Designing a minibinder for an Xcc1710-like domain

A phenylalanine on a loop of the target offers its ring to the binder, with a histidine nearby and a stretch of strands and helices beyond. The target is an Xcc1710-like domain-containing protein from Gammaproteobacteria, and the binder is a helical minibinder of 84 residues. All structures here are models, and every binding outcome is a prediction drawn from them.

Target sequence: MKLHAEKGSGNYIQSATRDAVLISGTSYTLPVIVSVDRIITGWAPRPIADLKLDDFQMALDLAPEVILLGTGTLHRFASNRLVTTIMSRGVGFEVMANDAACRTYNVLAAEDRRVVAALLLGP

Starting binder: SREVREFARRLREAGSADGVRRVLEEYIDRLLPPSAAREARSFLRKFERTRDIGDLSKAKSIFTFYYGNPELVKSTVNERLQRQ

A model of the two together, with the target as the first chain:
């Protein structure tokens, strides 16, 4: 029985380590934005506290219900302005460890929810 | 855990920014280690003064960093539909 690889199969996140994210068999060594039909690399050119709405525009253009921000192993905050602007567009915004973000993304995507995972690397 | 599932349910049912704040305050010492609890409480007090939903979101994000899962994310989607 093949359960997860065969349902409406878009991108799924197999693992995230400090240095890489494995998505549908391909390893990515830069921060990555993932949706069921897109992978965008190199999206976070600056520390999370300094990210601007423009840095999330590619994620927002995917029309998500929710963006999962994976911050690796260390807790980090996005700015209030960024959070309030994303939420004012009707988009959820949740911060979590990368492992939780990967699992949450895979479950929501399998349920056909419009989820986007924006994953940072590192501690 | 059972407590994290109940927390997620309470957040889903909160219905407003003040509802979310009250649920976070109720669970802060139950779910967070002391240093995280102090930080979350600081943002909750800041939200009371500023009414900036970004401060409330920062407090919530401390919980979701430790306990992020599909149930907590689904509660956020419901919150979005209610427009904080």
């Amino acid at each position: 029985m093949k359960l997860h690889a065969e349902k409406g199969s878009g991108n799924y996140i197999q693992s995230a380590t400090r240095d890489a994210v494995l998505i549908s068999g391909t390893s990515y060594t830069l921060p990555v934005i993932v949706s069921v039909d897109r992978i965008i690399t190199g999206w976070a050119p600056r520390p999370i506290a300094d990210l601007k709405l423009d840095d999330f525009q590619m994620a927002l253009d995917l029309a998500p219900e929710v963006i999962l921000l994976g911050t690796g192993t260390l807790h980090r905050f996005a700015s209030n302005r960024l959070v309030t602007t994303i939420m004012s567009r009707g988009v959820g915004f949740e911060v979590m460890a990368n492992d939780a973000a990967c699992r949450t993304y895979n479950v929501l995507a399998a349920e056909d929810r419009r989820v986007v995972a924006a994953l940072l690397l590192g501690p | 855990s059972r407590e994290v599932r109940e927390f997620a349910r309470r957040l889903r049912e909160a219905g407003s920014a003040d509802g979310v704040r009250r649920v976070l305050e109720e669970y802060i010492d139950r779910l967070l280690p002391p240093s995280a609890a102090r930080e979350a409480r600081s943002f909750l007090r800041k939200f009371e003064r500023t009414r900036d939903i970004g401060d409330l979101s920062k407090a919530k994000s401390i919980f979701t960093f430790y306990y992020g899962n599909p149930e907590l994310v689904k509660s956020t989607v419901n919150e979005r539909l209610q427009r904080q």

The binder's fourth helix lies against the target's His75, Phe77, Asn80 and Glu94, while its fifth meets Thr104, Val107, Leu108 and Glu111. Each mutant carries one swap in the binder and is compared with the baseline, the best design so far.

E71Y, in the fifth helix, is expected to reduce affinity. Neither glutamate nor tyrosine holds a steady contact with the target, and the binder's Val73 loses touch with the target's Val66. Any cost seems indirect.

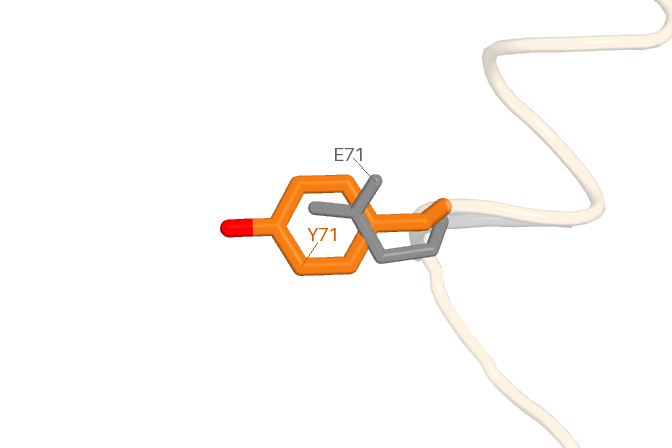
E71Y, with the old side chain in gray and the new in orange; target residues are blue in the close-ups, though none is near enough to appear here. Each close-up shows one of several predicted models, with close polar atoms joined by dashes; the text follows the consensus of the predictions, so the two can differ.

T64R, in the fourth helix, underperforms badly in silico. Thr64 hydrogen-bonds to the backbone of the target's Val95, whereas the arginine mutant cannot be placed reliably on the target. A long, charged side chain may not fit so close to the strand.

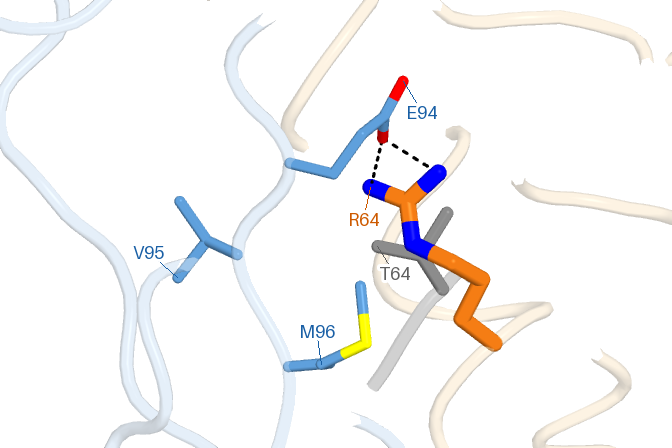
T64R beside the target's Glu94, Val95 and Met96.

With R80E, in the sixth helix, affinity is expected to fall. Neither side chain engages the target steadily, and the binder's Val73 again parts from the target's Val66. The contacts do little to explain this result.

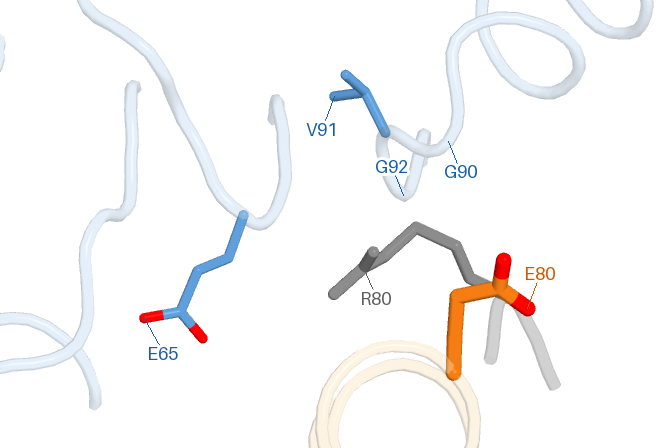
R80E with the target's Glu65, Gly90, Val91 and Gly92.

F65R, in the fourth helix, outperforms the baseline in silico. Phe65 rests against the target's Leu74, His75, Met96 and Ala97, while arginine lies along His75 and hydrogen-bonds to it. Elsewhere, the binder's Glu39 eases away from the target's Phe77, and its Thr64 loses the bond to Val95. A specific polar interaction appears to be worth more here than broad aromatic contact. Arg65 joins the baseline.

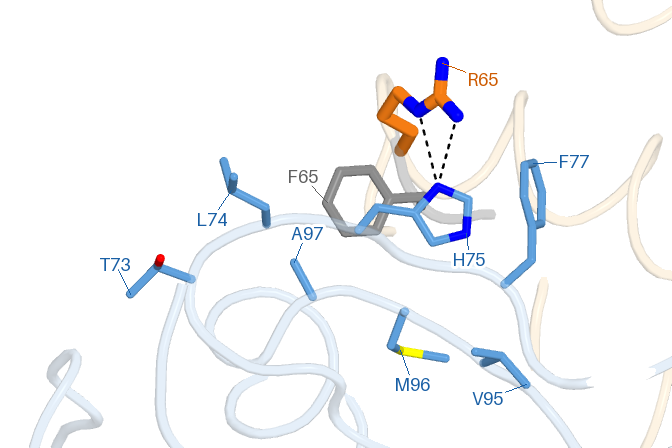
F65R among target residues including Leu74, His75, Met96 and Ala97.

K60S, also in the fourth helix, is expected to reduce affinity sharply. Lys60 forms a salt bridge with the target's Glu94, and with serine no dependable complex emerges. Serine has neither the reach nor the charge of lysine, which suggests that this ion pair helps anchor the binder.

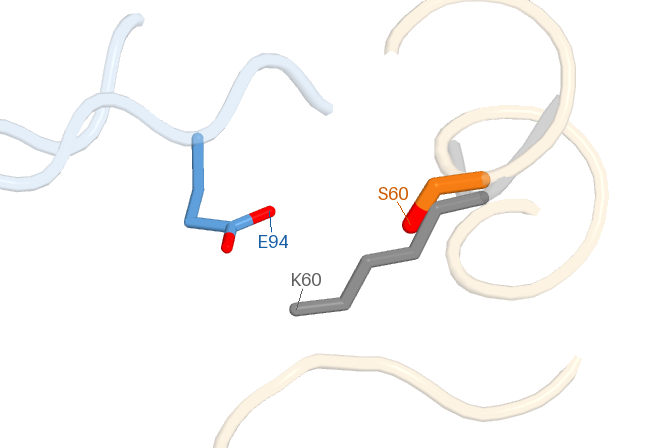
K60S overlaid on the baseline pose, next to the target's Glu94.

G54L, early in the same helix, underperforms by a wide margin in silico. Gly54 just grazes the target's Asn80, Val83 and Thr84, and the leucine mutant finds no convincing binding position. Glycine probably lets the two proteins approach more closely than a bulky side chain would allow.

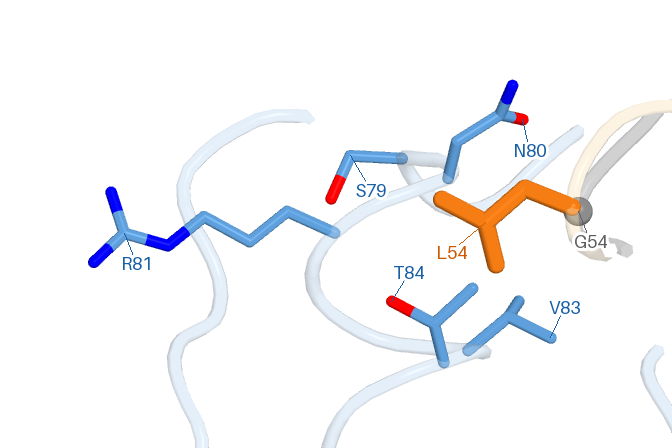
G54L overlaid on the baseline pose, near the target's Asn80, Val83 and Thr84.

For E39M, in the third helix, a large loss of affinity is expected. Glu39 only brushes the target's Phe77, while methionine settles against the ring. However, the binder's Arg65 loses its hydrogen bond to the target's His75, and its Thr76 loses contact with Glu94. The new hydrophobic contact may come at the expense of the fit elsewhere.

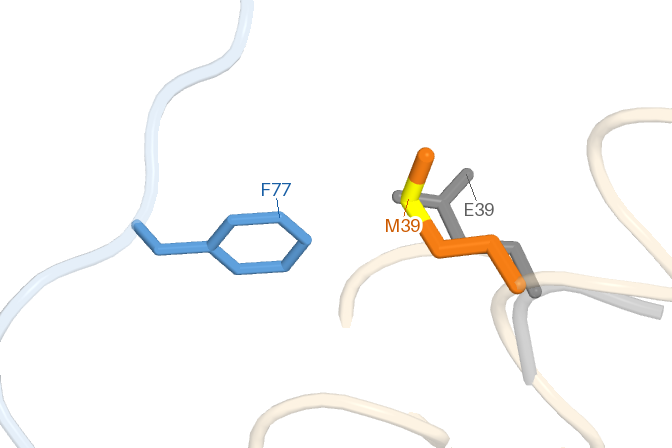
E39M beside the target's Phe77.

I53A, in the fourth helix, underperforms in silico. Isoleucine nestles against the target's Thr84 and Met87, but alanine scarcely reaches Thr84. This patch of target helix seems to need a larger nonpolar side chain to cover it.

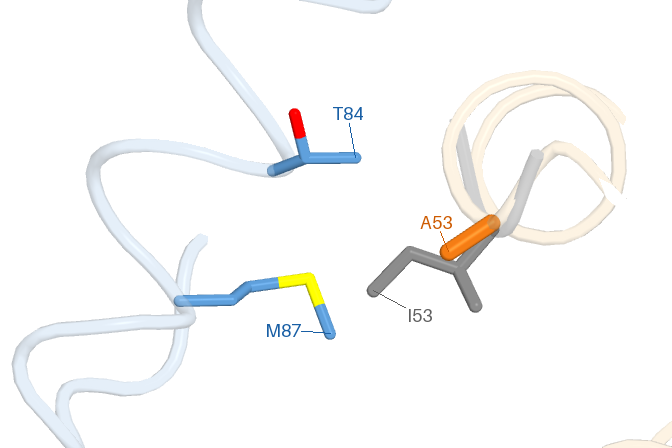
I53A with the target's Thr84 and Met87.

G68D, in the loop between the fourth and fifth helices, is expected to enhance affinity. Glycine only skims the target's Ala100, Arg103 and Thr104. Aspartate sits against Ala100 and Arg103 and forms a salt bridge with the arginine. The likely gain comes from giving a positive target residue a partner where there is room for one. Asp68 is carried forward alongside Arg65.

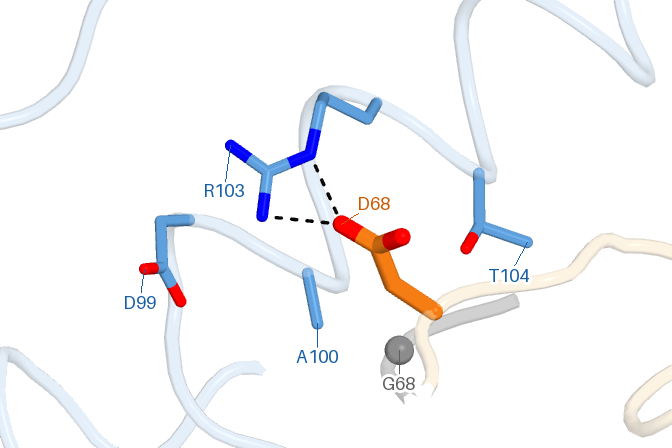
G68D with the target's Asp99, Ala100, Arg103 and Thr104.

R65Y falls far behind this baseline in silico. Tyrosine still touches the target's His75 but does not reproduce arginine's hydrogen bond. The binder's Thr64 also loses the contact it has by now with the target's Met96, and its Asp68 no longer lies snugly against Arg103. A rigid ring may be unable to present a polar group where flexible arginine can.

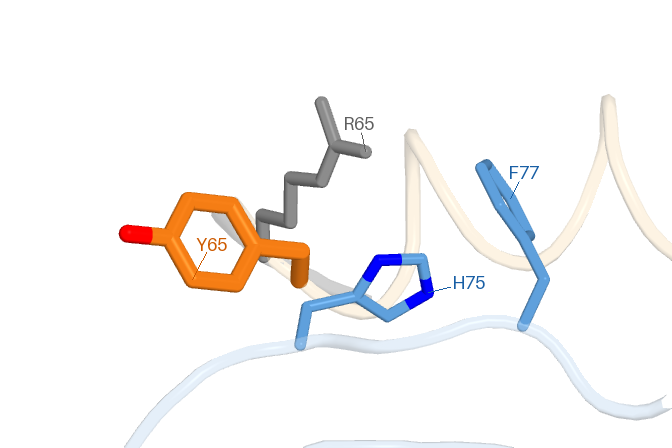
R65Y beside the target's His75 and Phe77.

E39A is expected to reduce affinity greatly. Although glutamate makes only glancing contact with the target's Phe77, the alanine mutant has no trustworthy modelled complex. That faint contact does not explain the loss. Since methionine also fares poorly, the glutamate's charge may matter, perhaps within the binder itself.

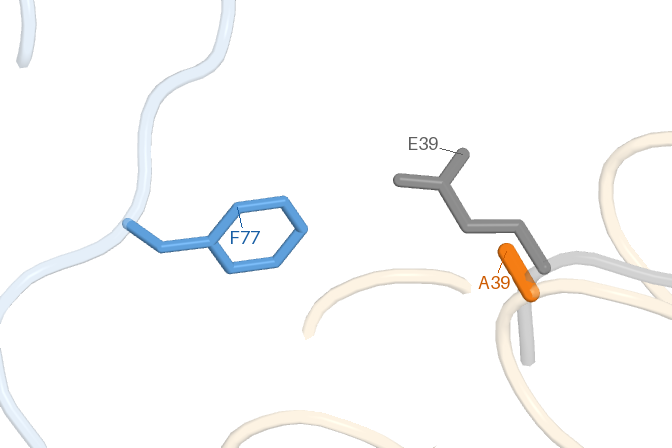
E39A beside the target's Phe77.

N78Y, in the loop before the sixth helix, performs about as well as the baseline in silico. Asparagine touches the target's Met87, and tyrosine keeps that contact while extending to Gly92. The ring appears to fit without adding anything useful, and Asn78 stays.

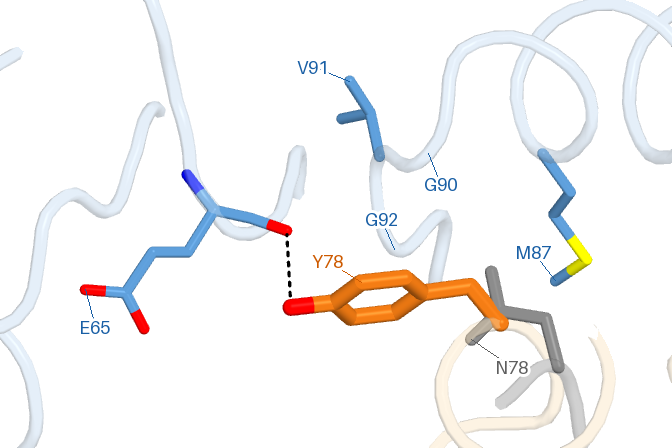
N78Y with target residues including Met87 and Gly92.

A steep drop in affinity is expected from R80I. Arginine has no steady target contact, whereas isoleucine reaches the target's Met87 and the binder's Asp52 gains a hydrogen bond to Thr84. Meanwhile, the binder's Thr64 leaves the target's Met96, and its Glu71 comes close to the like-charged Glu111. Both replacements tried for Arg80 remove a positive charge, so that charge may help indirectly.

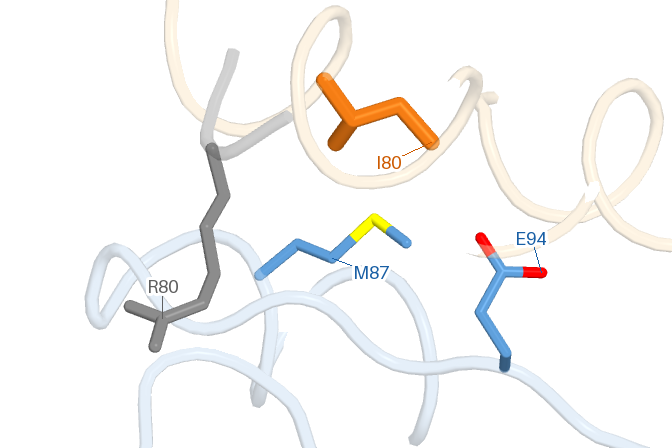
R80I near the target's Met87 and Glu94, with the baseline binder overlaid on the mutant's pose.

S57Q, in the fourth helix, is expected to leave affinity essentially unchanged. Serine hardly reaches the target's Val83, while glutamine contacts Val83 and Met87 and hydrogen-bonds to Glu94 and the backbone of Phe93. Burying a polar group and immobilizing a flexible side chain both carry costs, which may cancel the gains. The swap is not kept.

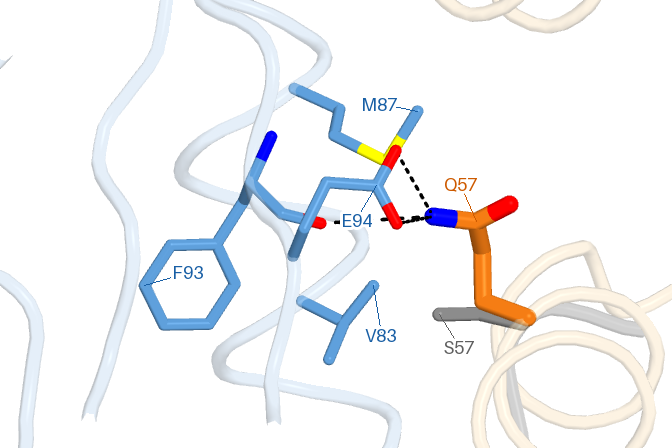
S57Q among the target's Val83, Met87, Phe93 and Glu94.

L81F, in the sixth helix, is roughly level with the baseline in silico. Leucine has no lasting contact with the target, and phenylalanine reaches its Met87. As with Tyr78, an added ring in this area brings no evident benefit, so Leu81 remains.

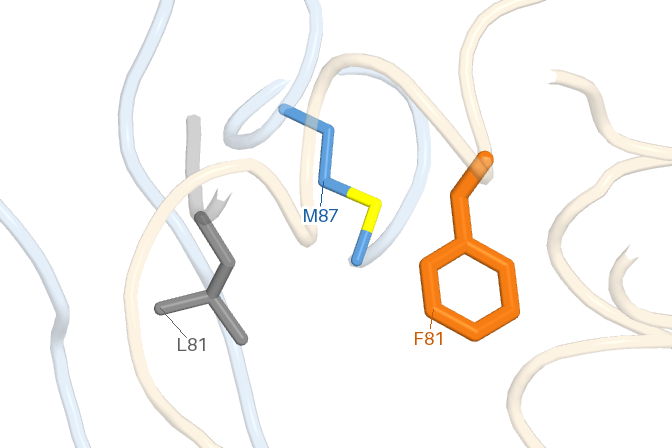
L81F near the target's Met87, with the baseline binder overlaid on the mutant's pose.

R65F, which restores the starting residue with Asp68 now present, underperforms heavily in silico. Phenylalanine touches the target's His75 without a hydrogen bond, and the binder's Thr64 loses contact with Met96. Both aromatic residues tried here lack arginine's bond to His75, supporting the inference that it matters, though arginine's charge could also contribute.

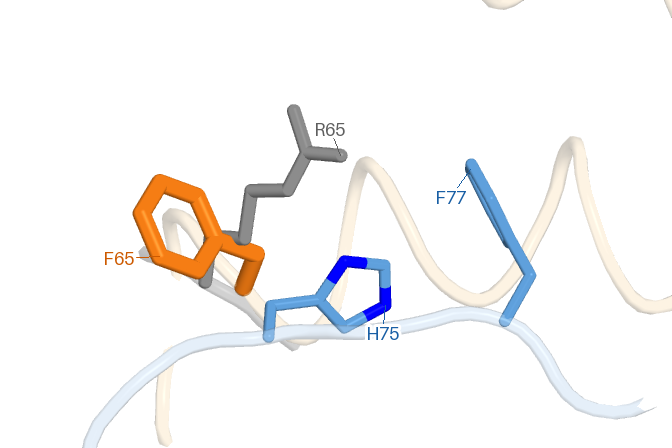
R65F beside the target's His75 and Phe77.

I62K, in the fourth helix, is expected to reduce affinity severely. Ile62 lies against the target's Phe77, and with lysine the binder's placement becomes uncertain. Replacing a branched hydrophobic side chain with a charged one probably spoils the nonpolar seat for that ring.

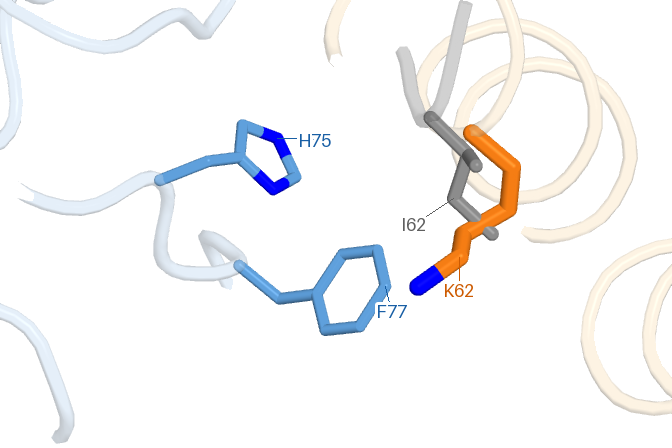
I62K with the target's His75 and Phe77.

The best design overall carries F65R and G68D. It far outperforms the starting binder in silico, and its interface is predicted with confidence.

Final binder: SREVREFARRLREAGSADGVRRVLEEYIDRLLPPSAAREARSFLRKFERTRDIGDLSKAKSIFTRYYDNPELVKSTVNERLQRQ

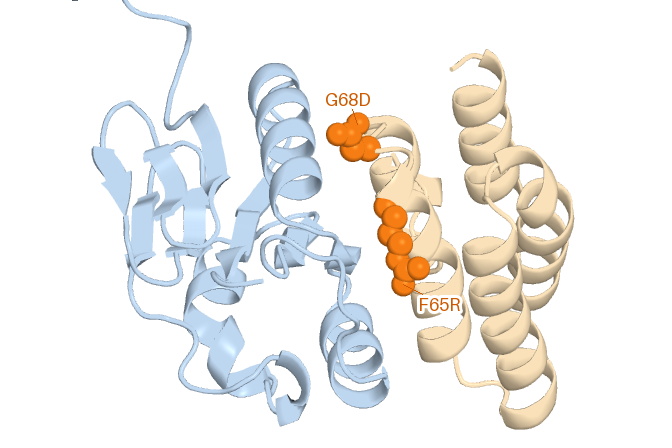
The final complex, with the target in pale blue, the binder in pale orange and the side chains that differ from the start as orange spheres.

The predictions favor a binder that combines nonpolar contact with well-placed polar partners. They favor arginine at binder position 65 to hydrogen-bond with the target's His75, aspartate at 68 to pair with Arg103, and lysine at 60 to pair with Glu94. Branched hydrophobic residues suit position 62, against the target's Phe77, and position 53, against Thr84. Glycine at 54 and threonine at 64 suit places where room appears limited, and Glu39 and Arg80 are best retained despite little direct contact. The final model also has the binder's Phe43 against the target's Phe77, its Asp52, Asp55 and Lys58 hydrogen-bonded to Asn80, and its Lys74 paired with Glu111, although no swap tests these.

The predictions argue against aromatic rings at binder position 65, bulk at 54 or 64, a positive charge at 62 and short side chains at 53 or 60. Larger residues at 57, 78 and 81 are tolerated, but their extra contacts around the target's Met87 bring no expected gain in affinity.